Editing a nanobody against the molybdopterin synthase catalytic subunit

A tryptophan sits on a helix of the molybdopterin synthase catalytic subunit, one turn from an arginine, on a surface that mixes greasy and charged side chains. This protein was the target for a 116-residue nanobody.

Target sequence: MPRIHVQVQTEPFDPTHESTLLLAGHPDVGAMASFVGLVRGDGGLCSMELEHYPGMTESMMTRIAESAVSRFGLLGCTIIHRVGRLTVGAPIVLVLCTAAHRGTAFAAVEFVMDWLKSRAPFWKKEEFSDGRIQWVQPREQDAHSLQRWEDGQGDSPGIASPSSPAPPSKAE

Starting nanobody: EVQLVESGGGQVETGGSLRLSCQASGSISSIGLMAWFRQRPGKEREFVATILRGFPENTYGSSVKGRFTISRDNAKSTVYLQMNSLKPEDTAVYYCYAQELGSRSWGQGTQVTVSS

The predicted pose of the binder on its target:
Amino acid sequence: MPRIHVQVQTEPFDPTHESTLLLAGHPDVGAMASFVGLVRGDGGLCSMELEHYPGMTESMMTRIAESAVSRFGLLGCTIIHRVGRLTVGAPIVLVLCTAAHRGTAFAAVEFVMDWLKSRAPFWKKEEFSDGRIQWVQPREQDAHSLQRWEDGQGDSPGIASPSSPAPPSKAE
Amino acid sequence: EVQLVESGGGQVETGGSLRLSCQASGSISSIGLMAWFRQRPGKEREFVATILRGFPENTYGSSVKGRFTISRDNAKSTVYLQMNSLKPEDTAVYYCYAQELGSRSWGQGTQVTVSS
């Protein structure tokens, strides 16, 4: 059975610990891909506050993980997302995907992150050094990235990854 | 900001069915997330079902999975919650929810009462 672990939490996560848990007792895993999103300090950003609706967020993240497992044949998928107040440089999201082969693992991480970035029900309030406060909105570029995963396409991007997604910007 | 109005609530016996409707004030075809929540007496508001634009499958709270179905009709700007095999613990005020582009909208709720 593929392992799925989804968590929304205020506390920092430990990628090494989570990797150990996901790999334990799974000799068929040939690759693990990981992604850690960080709060960037662009434009004078000091901190952000993330809100969510408990239950809905976890259910959505679980569904994304389940879809990734089904679509890519993953052996495991861990998604941990932080909420609450985060300062610049803080880790905000961890995605781990395990598979038999590396191309599959990387493609799955891209798939999970594209959906989280565009559709996960987080509200972000950014606070800046000059005193500005703003609510972050989804980017049109993020919606564009989803096109390759929507119904009617269905295919993995392939083993070579010339179209790897850009690193997360800031509210990941 | 879209305005949401729920309807279709009422009283029904255990084992019965109801269909809730959520009428939006404008087009819902571009809304990324539509959902139903409920608040049972004395409890916090809890997640019931979500429909995510462009994602092939809907999500459900564990207590309603297999009994409730969320759907949308973009032409009518309406989201539905089909509730089957109702139980007394499903008694609650049901709220429609929409989230798009930094905007969150709640309906005022519709009461569902499931009697023994």
């Amino acid at each position: 059975m593929p392992r799925i672990h989804v968590q929304v939490q205020t506390e920092p996560f430990d990628p090494t610990h989570e990797s150990t848990l996901l790999l334990a007792g799974h000799p068929d895993v040939g690759a693990m891909a990981s992604f850690v999103g960080l709060v960037r300090g662009d434009g004078g950003l000091c901190s952000m506050e993330l809100e969510h609706y408990p239950g809905m967020t976890e259910s959505m993240m679980t569904r994304i993980a389940e879809s990734a497992v089904s679509r890519f044949g993953l052996l495991g998928c861990t998604i941990i997302h932080r909420v609450g107040r985060l300062t610049v440089g803080a880790p905000i999201v961890l995605v781990l995907c395990t598979a038999a082969h590396r191309g599959t693992a990387f493609a799955a991480v891209e798939f999970v992150m594209d959906w989280l970035k565009s559709r996960a029900p987080f509200w972000k309030k950014e606070e800046f050094s000059d005193g500005r406060i703003q609510w972050v909105q989804p980017r049109e570029q993020d919606a564009h990235s989803l096109q390759r995963w929507e119904d009617g396409q269905g295919d993995s991007p392939g083993i070579a990854s010339p179209s790897s997604p850009a690193p997360p910007s800031k509210a990941e | 900001e879209v305005q949401l109005v729920e309807s279709g609530g009422g009283q029904v016996e255990t084992g019965g069915s109801l269909r809730l409707s959520c009428q939006a004030s404008g087009s819902i075809s571009s809304i990324g997330l539509m959902a139903w929540f409920r608040q049972r007496p004395g409890k916090e508001r809890e997640f019931v079902a979500t429909i995510l634009r462009g994602f092939p499958e809907n999500t459900y709270g564990s207590s309603v999975k297999g009994r409730f179905t969320i759907s949308r009709d973009n032409a009518k700007s309406t989201v539905y919650l089909q509730m089957n095999s109702l139980k007394p613990e499903d008694t609650a005020v049901y709220y429609c929810y929409a989230q798009e582009l930094g905007s969150r909208s709640w309906g005022q709720g519709t009461q569902v009462t499931v009697s023994s």

Nothing was measured in the laboratory: every structure and outcome was computed. Residues are numbered sequentially along each chain, not by an antibody scheme. At each step a script edited the baseline, the best design so far. The first baseline, the starting nanobody, could not be placed on the target with confidence.

Step 1. P56L+E57R changed two neighbours in the binder's CDR2 loop, neither with reliable contacts. All told, the variant was predicted to bind the target more weakly. Its placement was also uncertain, so contacts could not explain the decline, and the edits were dropped.

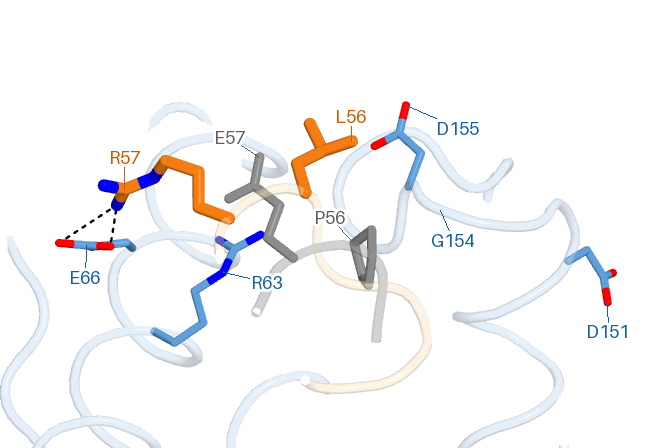
P56L+E57R near target Arg63, Glu66 and Asp151, with old side chains in gray, new ones in orange and target residues in blue. In every panel, a dashed line is a polar contact in that particular model; only those that persist from model to model count as bonds in the text.

Step 2. G102L put a branched hydrocarbon side chain on a CDR3 glycine with no known partner. The result was likely a poorer binder than the baseline. Again no dependable pose emerged to suggest why, and Gly102 stayed.

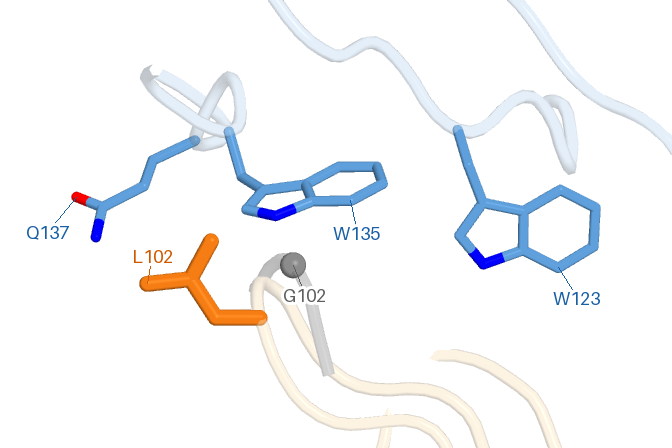
G102L with target Trp123, Trp135 and Gln137.

Step 3. F55L+P56E removed an aromatic ring and a proline from CDR2, where contacts were still undefined. After these edits, the predicted affinity was about the same, and the baseline was retained. A tie between two designs that could not be placed said little about either position.

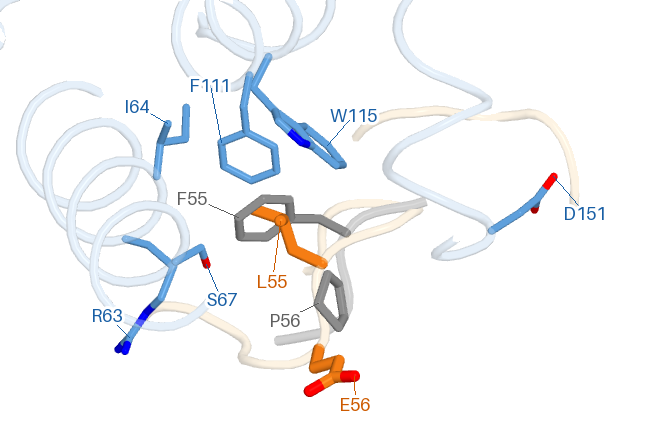
F55L+P56E with target Arg63, Ile64, Phe111 and Trp115.

Step 4. E57M replaced a CDR2 glutamate, which had no established contacts, with a flexible, uncharged side chain. When binding was assessed, the variant was predicted to bind more strongly, and it became the baseline. A credible pose now appeared, with Met57 lying against the target's helical Arg63. Arginine has a hydrocarbon stem beneath its charged tip, and this spot apparently rewarded nonpolar packing more than an opposite charge.

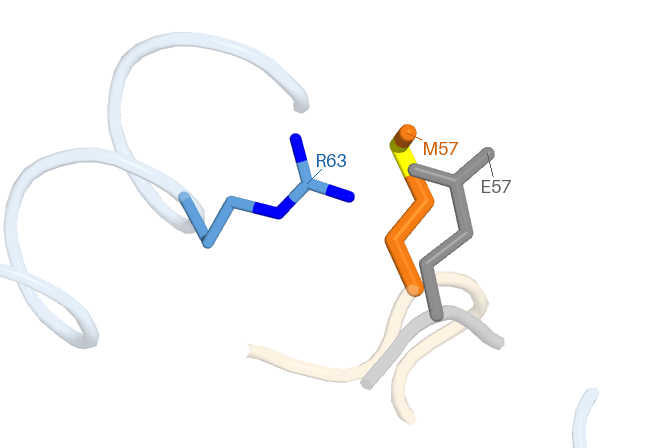
E57M beside target Arg63.

Step 5. G54R+L101A edited CDR2 and CDR3 together. Gly54 had grazed the target's Trp115, Trp149, Glu150 and Gln153, and Leu101 had brushed its Val136 and Pro138. Overall, the variant bound more strongly in the model, and both edits were carried forward. Arg54 formed a salt bridge with target Glu150, although it also approached the like-charged Arg119, while Ala101 rested on target Gln137. The pose shifted: binder Leu33 met target Met56, binder Thr59 hydrogen-bonded to target Ser59, and binder Phe55 left Arg63 and Ile64 for Glu150. With so much rearranged, neither edit could take sole credit.

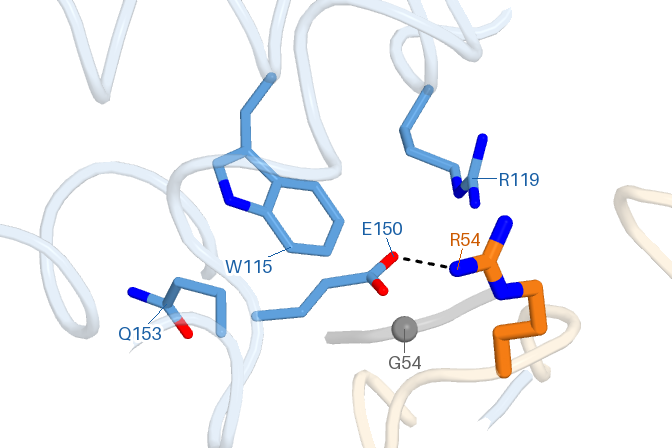
G54R with target Trp115, Arg119, Glu150 and Gln153.

Step 6. G32N+R54G+M57E+A101I touched all three loops. Gly32 had no steady partner, Arg54 paired with target Glu150, Met57 lay on target Arg63 and Trp115, and Ala101 met Gln137. The combination was likely a far poorer binder and was discarded. It could no longer be placed reliably. Undoing the helpful edit of step 4 was a plausible cause, though the other changes may have contributed.

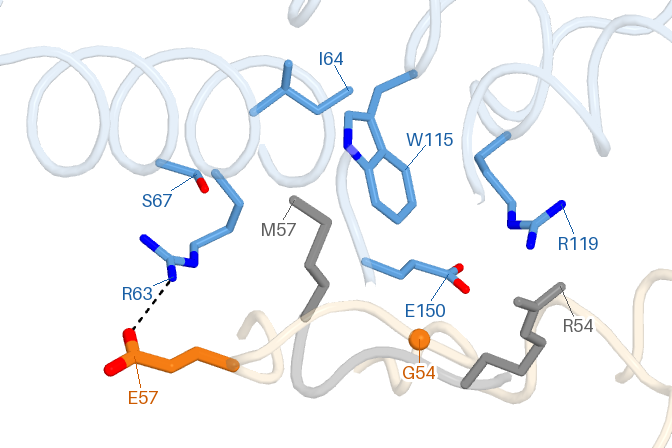
M57E and R54G with target Arg63, Trp115, Arg119 and Glu150.

Step 7. F55I+M57E altered two packing residues of CDR2. Phe55 had covered the target's Trp115, Arg119 and Glu150, and Met57 its Arg63 and Trp115. After these edits, the computed affinity was much lower, so the baseline stood. The pose again became uncertain. Glu57 was common to this step and the previous one, which suggested that a carboxylate suited the nonpolar patch poorly, but losing the phenyl ring could also have mattered.

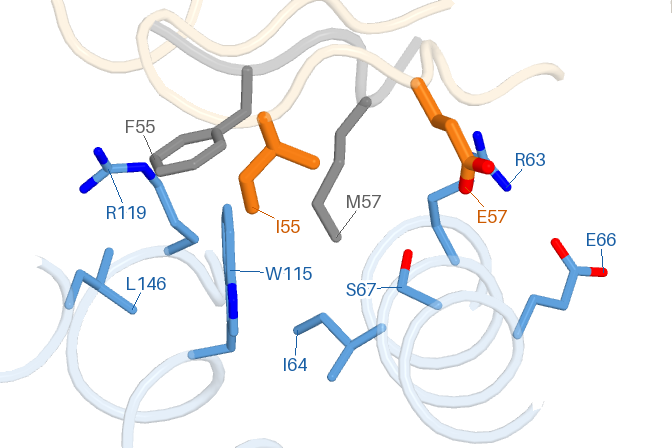
F55I+M57E, laid onto the earlier design's pose, with target Arg63, Ile64, Trp115 and Arg119.

Step 8. S30R+S103Q lengthened two serines. Ser30 in CDR1 had no steady contact, and Ser103 in CDR3 only skimmed target Trp123. This variant was expected to bind less strongly than the baseline and was set aside. Neither new side chain found a lasting partner, the pose moved, and binder Phe55 lost target Glu150. The longer polar groups seemingly offered nothing to offset that disturbance.

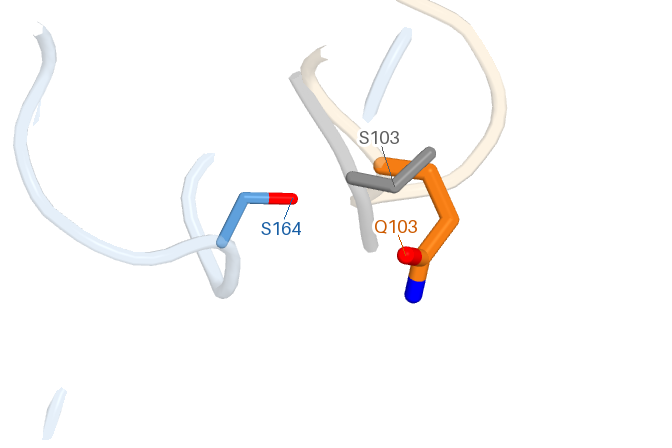
S103Q near target Ser164, with the old binder laid onto the new pose.

Step 9. R53S+G102R took an arginine out of CDR2 and put one into CDR3. Arg53 had lightly touched target Arg119, and Gly102 had grazed target Trp123 and Gln137. Taken together, the edits were predicted to strengthen binding, and both entered the baseline. Ser53 made no steady contact, while Arg102 packed against Gln137. Less repulsion near Arg119 or the added packing could have been responsible.

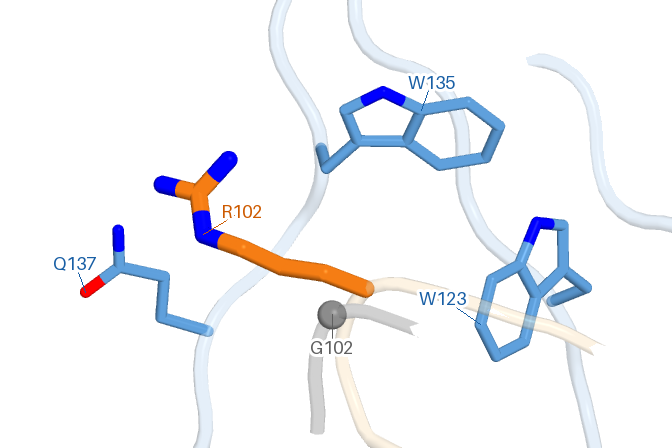
G102R with target Trp123, Trp135 and Gln137.

Step 10. L52I+R54G+M57W+S103M mainly remodelled CDR2. Leu52 had packed on the target's Met60 and Arg119, Arg54 sat near the positive charge of Arg119, Met57 lay on Arg63 and Ile64, and Ser103 skimmed Trp123. This was likely a better binder, and it became the baseline. Trp57 spread across target Arg63, Ser67 and Trp115, while Ser53 and Gly54 both made backbone hydrogen bonds with Arg119. Binder Phe55 moved from target Leu146 and Glu150 onto Met60 and Ile64, whereas Ile52 and Met103 made only light contact. Broader aromatic packing and one less positive charge beside Arg119 offered a reasonable explanation, though no edit was isolated. R54G had also been in step 6, a reminder that a group's outcome does not judge each member.

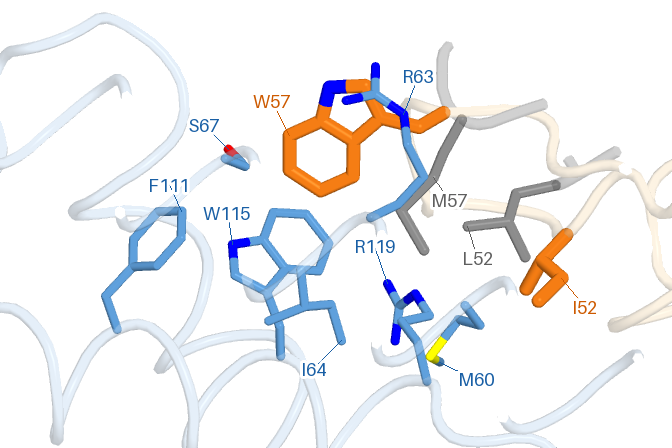
M57W and L52I with target Met60, Arg63, Ser67, Trp115 and Arg119.

Step 11. R104Y replaced a CDR3 arginine that formed a salt bridge with target Glu51 and packed on target Trp123, both strand residues. After this single edit, the predicted affinity was much lower, and Arg104 was kept. Tyr104 held no steady contact, and the pose shifted. New contacts from binder Thr59 to target Met60 and from binder Gln99 to Trp123 did not compensate. Arginine probably fitted because it could pair with a carboxylate while lying against an indole ring, and neutral tyrosine could not supply that charge.

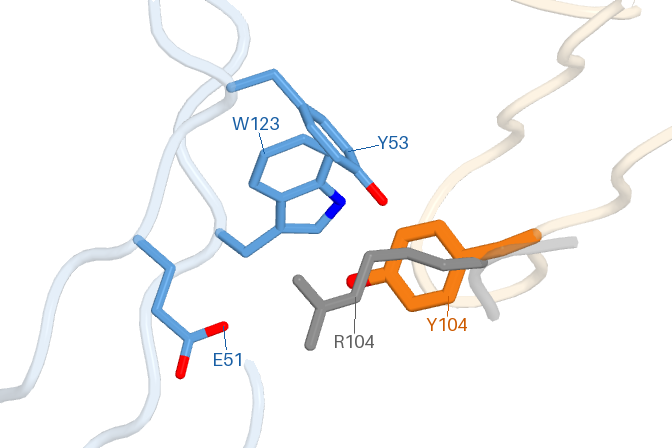
R104Y with target Glu51, Tyr53 and Trp123.

Step 12. G32Q+T50V+R102G changed one residue in each loop. Gly32 lacked a steady partner, Thr50 packed on target Met56, and Arg102 by now only brushed target Trp123 and Trp135. The variant was computed to bind more strongly, and all three edits were kept. Val50 still met Met56, with a methyl in place of the hydroxyl, plausibly a better match for methionine. Gln32 grazed the target loop from Ala120 to Phe122, and Gly102 retained the light contacts. Elsewhere, binder Ile52 gained target Pro121 and binder Ala101 gained Trp135, so the benefit may have been spread over several positions.

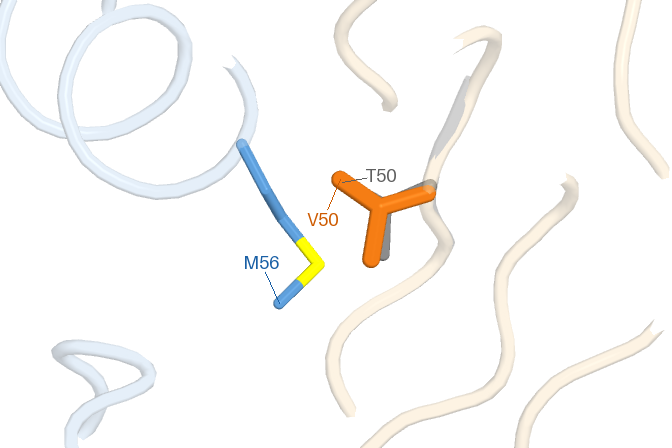
T50V beside target Met56.

Step 13. E100R reversed the charge of a CDR3 residue that made only glancing contact with target Trp123. On balance, the variant was predicted to bind no differently, and the baseline remained. Arg100 was just as peripheral, although binder Gln32 gained a hydrogen bond to the backbone of target Ala120. Charge seemed to matter little at a position with no close partner.

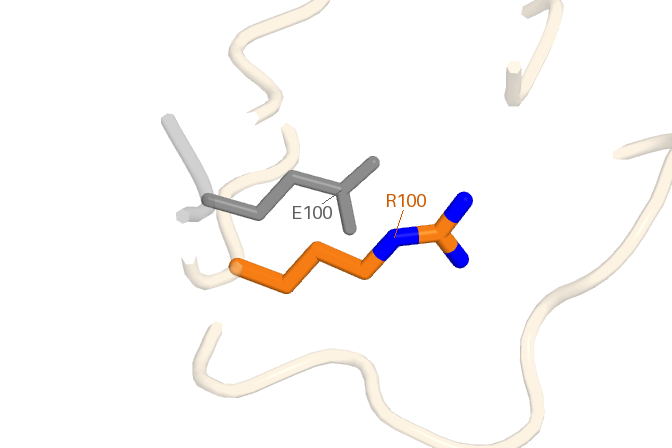
E100R, with no target residue close enough to be drawn.

Step 14. S53N+G54K+P56K+A101Q enlarged four compact residues. Ser53 and Gly54 had made the backbone hydrogen bonds with target Arg119, Pro56 rested on target Trp115, and Ala101 on Trp135 and Gln137. The product was likely a much poorer binder and was not kept. The three new CDR2 residues had no steady contacts, and Gln101 only grazed Gln137. As the pose shifted, binder Leu33 and Ile52 lost target Pro121, and Phe55 traded Met60 for Glu150. The lysines may have been repelled by Arg119, or the loop may have changed shape without its glycine and proline.

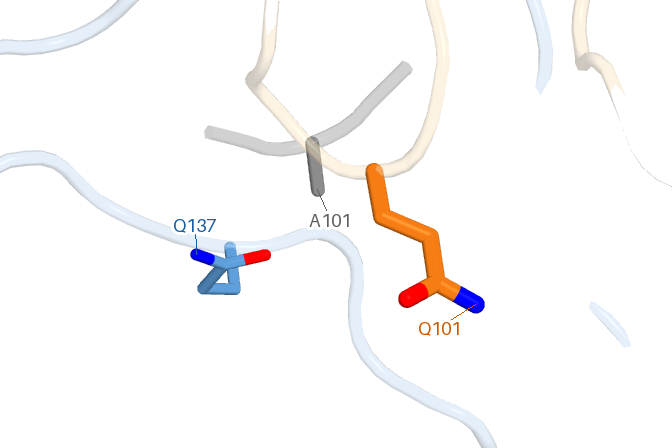
A101Q beside target Gln137, with the old binder laid onto the new pose.

Step 15. L33E+P56Y+G102S affected all three loops. Leu33 had packed on the target's Met56 and Pro121, Pro56 on its Trp115, and Gly102 had brushed its Trp123 and Trp135. After these edits, the modelled affinity was far lower, leaving the baseline unchanged. No trustworthy pose remained. Placing a carboxylate between two nonpolar residues was probably costly, but that effect could not be separated from the loss of proline.

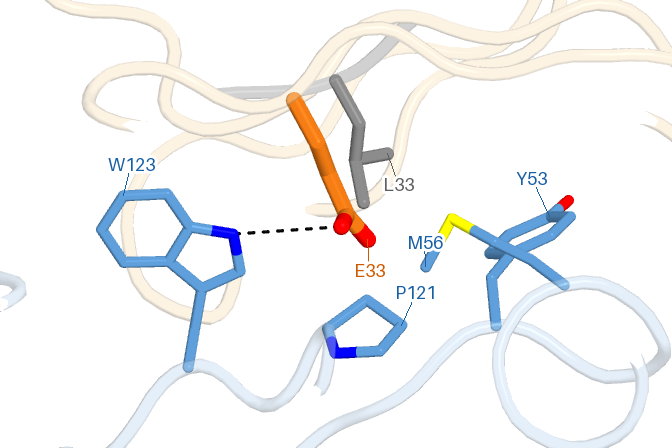
L33E with target Tyr53, Met56, Pro121 and Trp123.

Step 16. P56T+A101L replaced the proline lying on target Trp115 and the alanine lying on target Trp135 and Gln137. This variant was predicted to bind far less strongly and was discarded. It had no reliable placement. Proline may have both shaped CDR2 and offered its ring to the tryptophan. Leucine, which earlier designs had carried at position 101, may have been too large for the present pose.

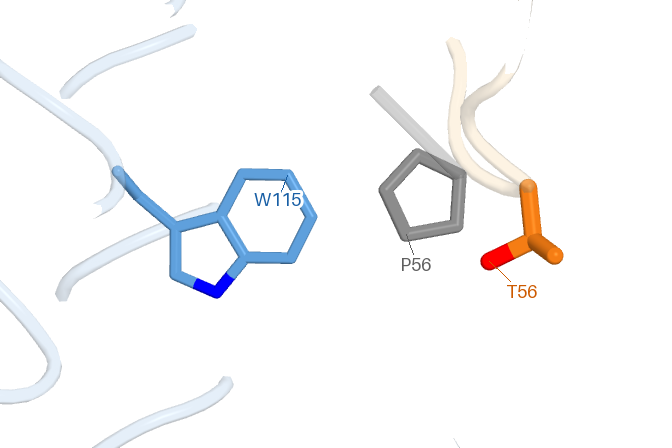
P56T beside target Trp115, with the variant laid onto the earlier design's pose.

The best design overall came from step 12. It had a confidently modelled interface and was predicted to bind far better than the starting nanobody, from which it differed by G32Q+T50V+L52I+R53S+E57W+L101A+S103M.

Final nanobody: EVQLVESGGGQVETGGSLRLSCQASGSISSIQLMAWFRQRPGKEREFVAVIISGFPWNTYGSSVKGRFTISRDNAKSTVYLQMNSLKPEDTAVYYCYAQEAGMRSWGQGTQVTVSS

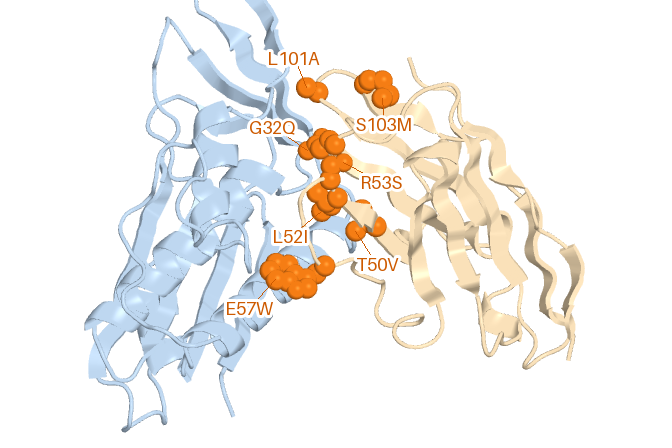
The final complex, with the target in pale blue, the binder in pale orange and side chains that differ from the start as orange spheres.

On this target, the predictions favored nonpolar cover for the helical surface formed by Met60, Arg63, Ile64 and Trp115. The binder supplied it with aromatic rings at positions 55 and 57 and proline at 56, while its compact Ser53 and Gly54 made backbone hydrogen bonds with target Arg119. Binder Leu33, Val50 and Ile52 provided aliphatic packing around target Met56 and Pro121, and binder Thr59 hydrogen-bonded to target Ser59. Binder Phe37, Phe47, Tyr97 and Trp106 added aromatic contacts around target Tyr53 and Met56, though they were never varied.

In CDR3, the predictions favored arginine at 104 to engage target Glu51 and Trp123, the clearest role for a charge. Binder Gln99 bonded to the backbone of target Pro121, and a small alanine at 101 fitted against target Trp135 and Gln137. Position 100 accepted either charge.

The computed results argued against glutamate at binder position 57 and against losing Arg104. More tentatively, because the edits came in groups, they discouraged a charge at 33, extra positive charge beside target Arg119, replacing Pro56 and enlarging Ala101.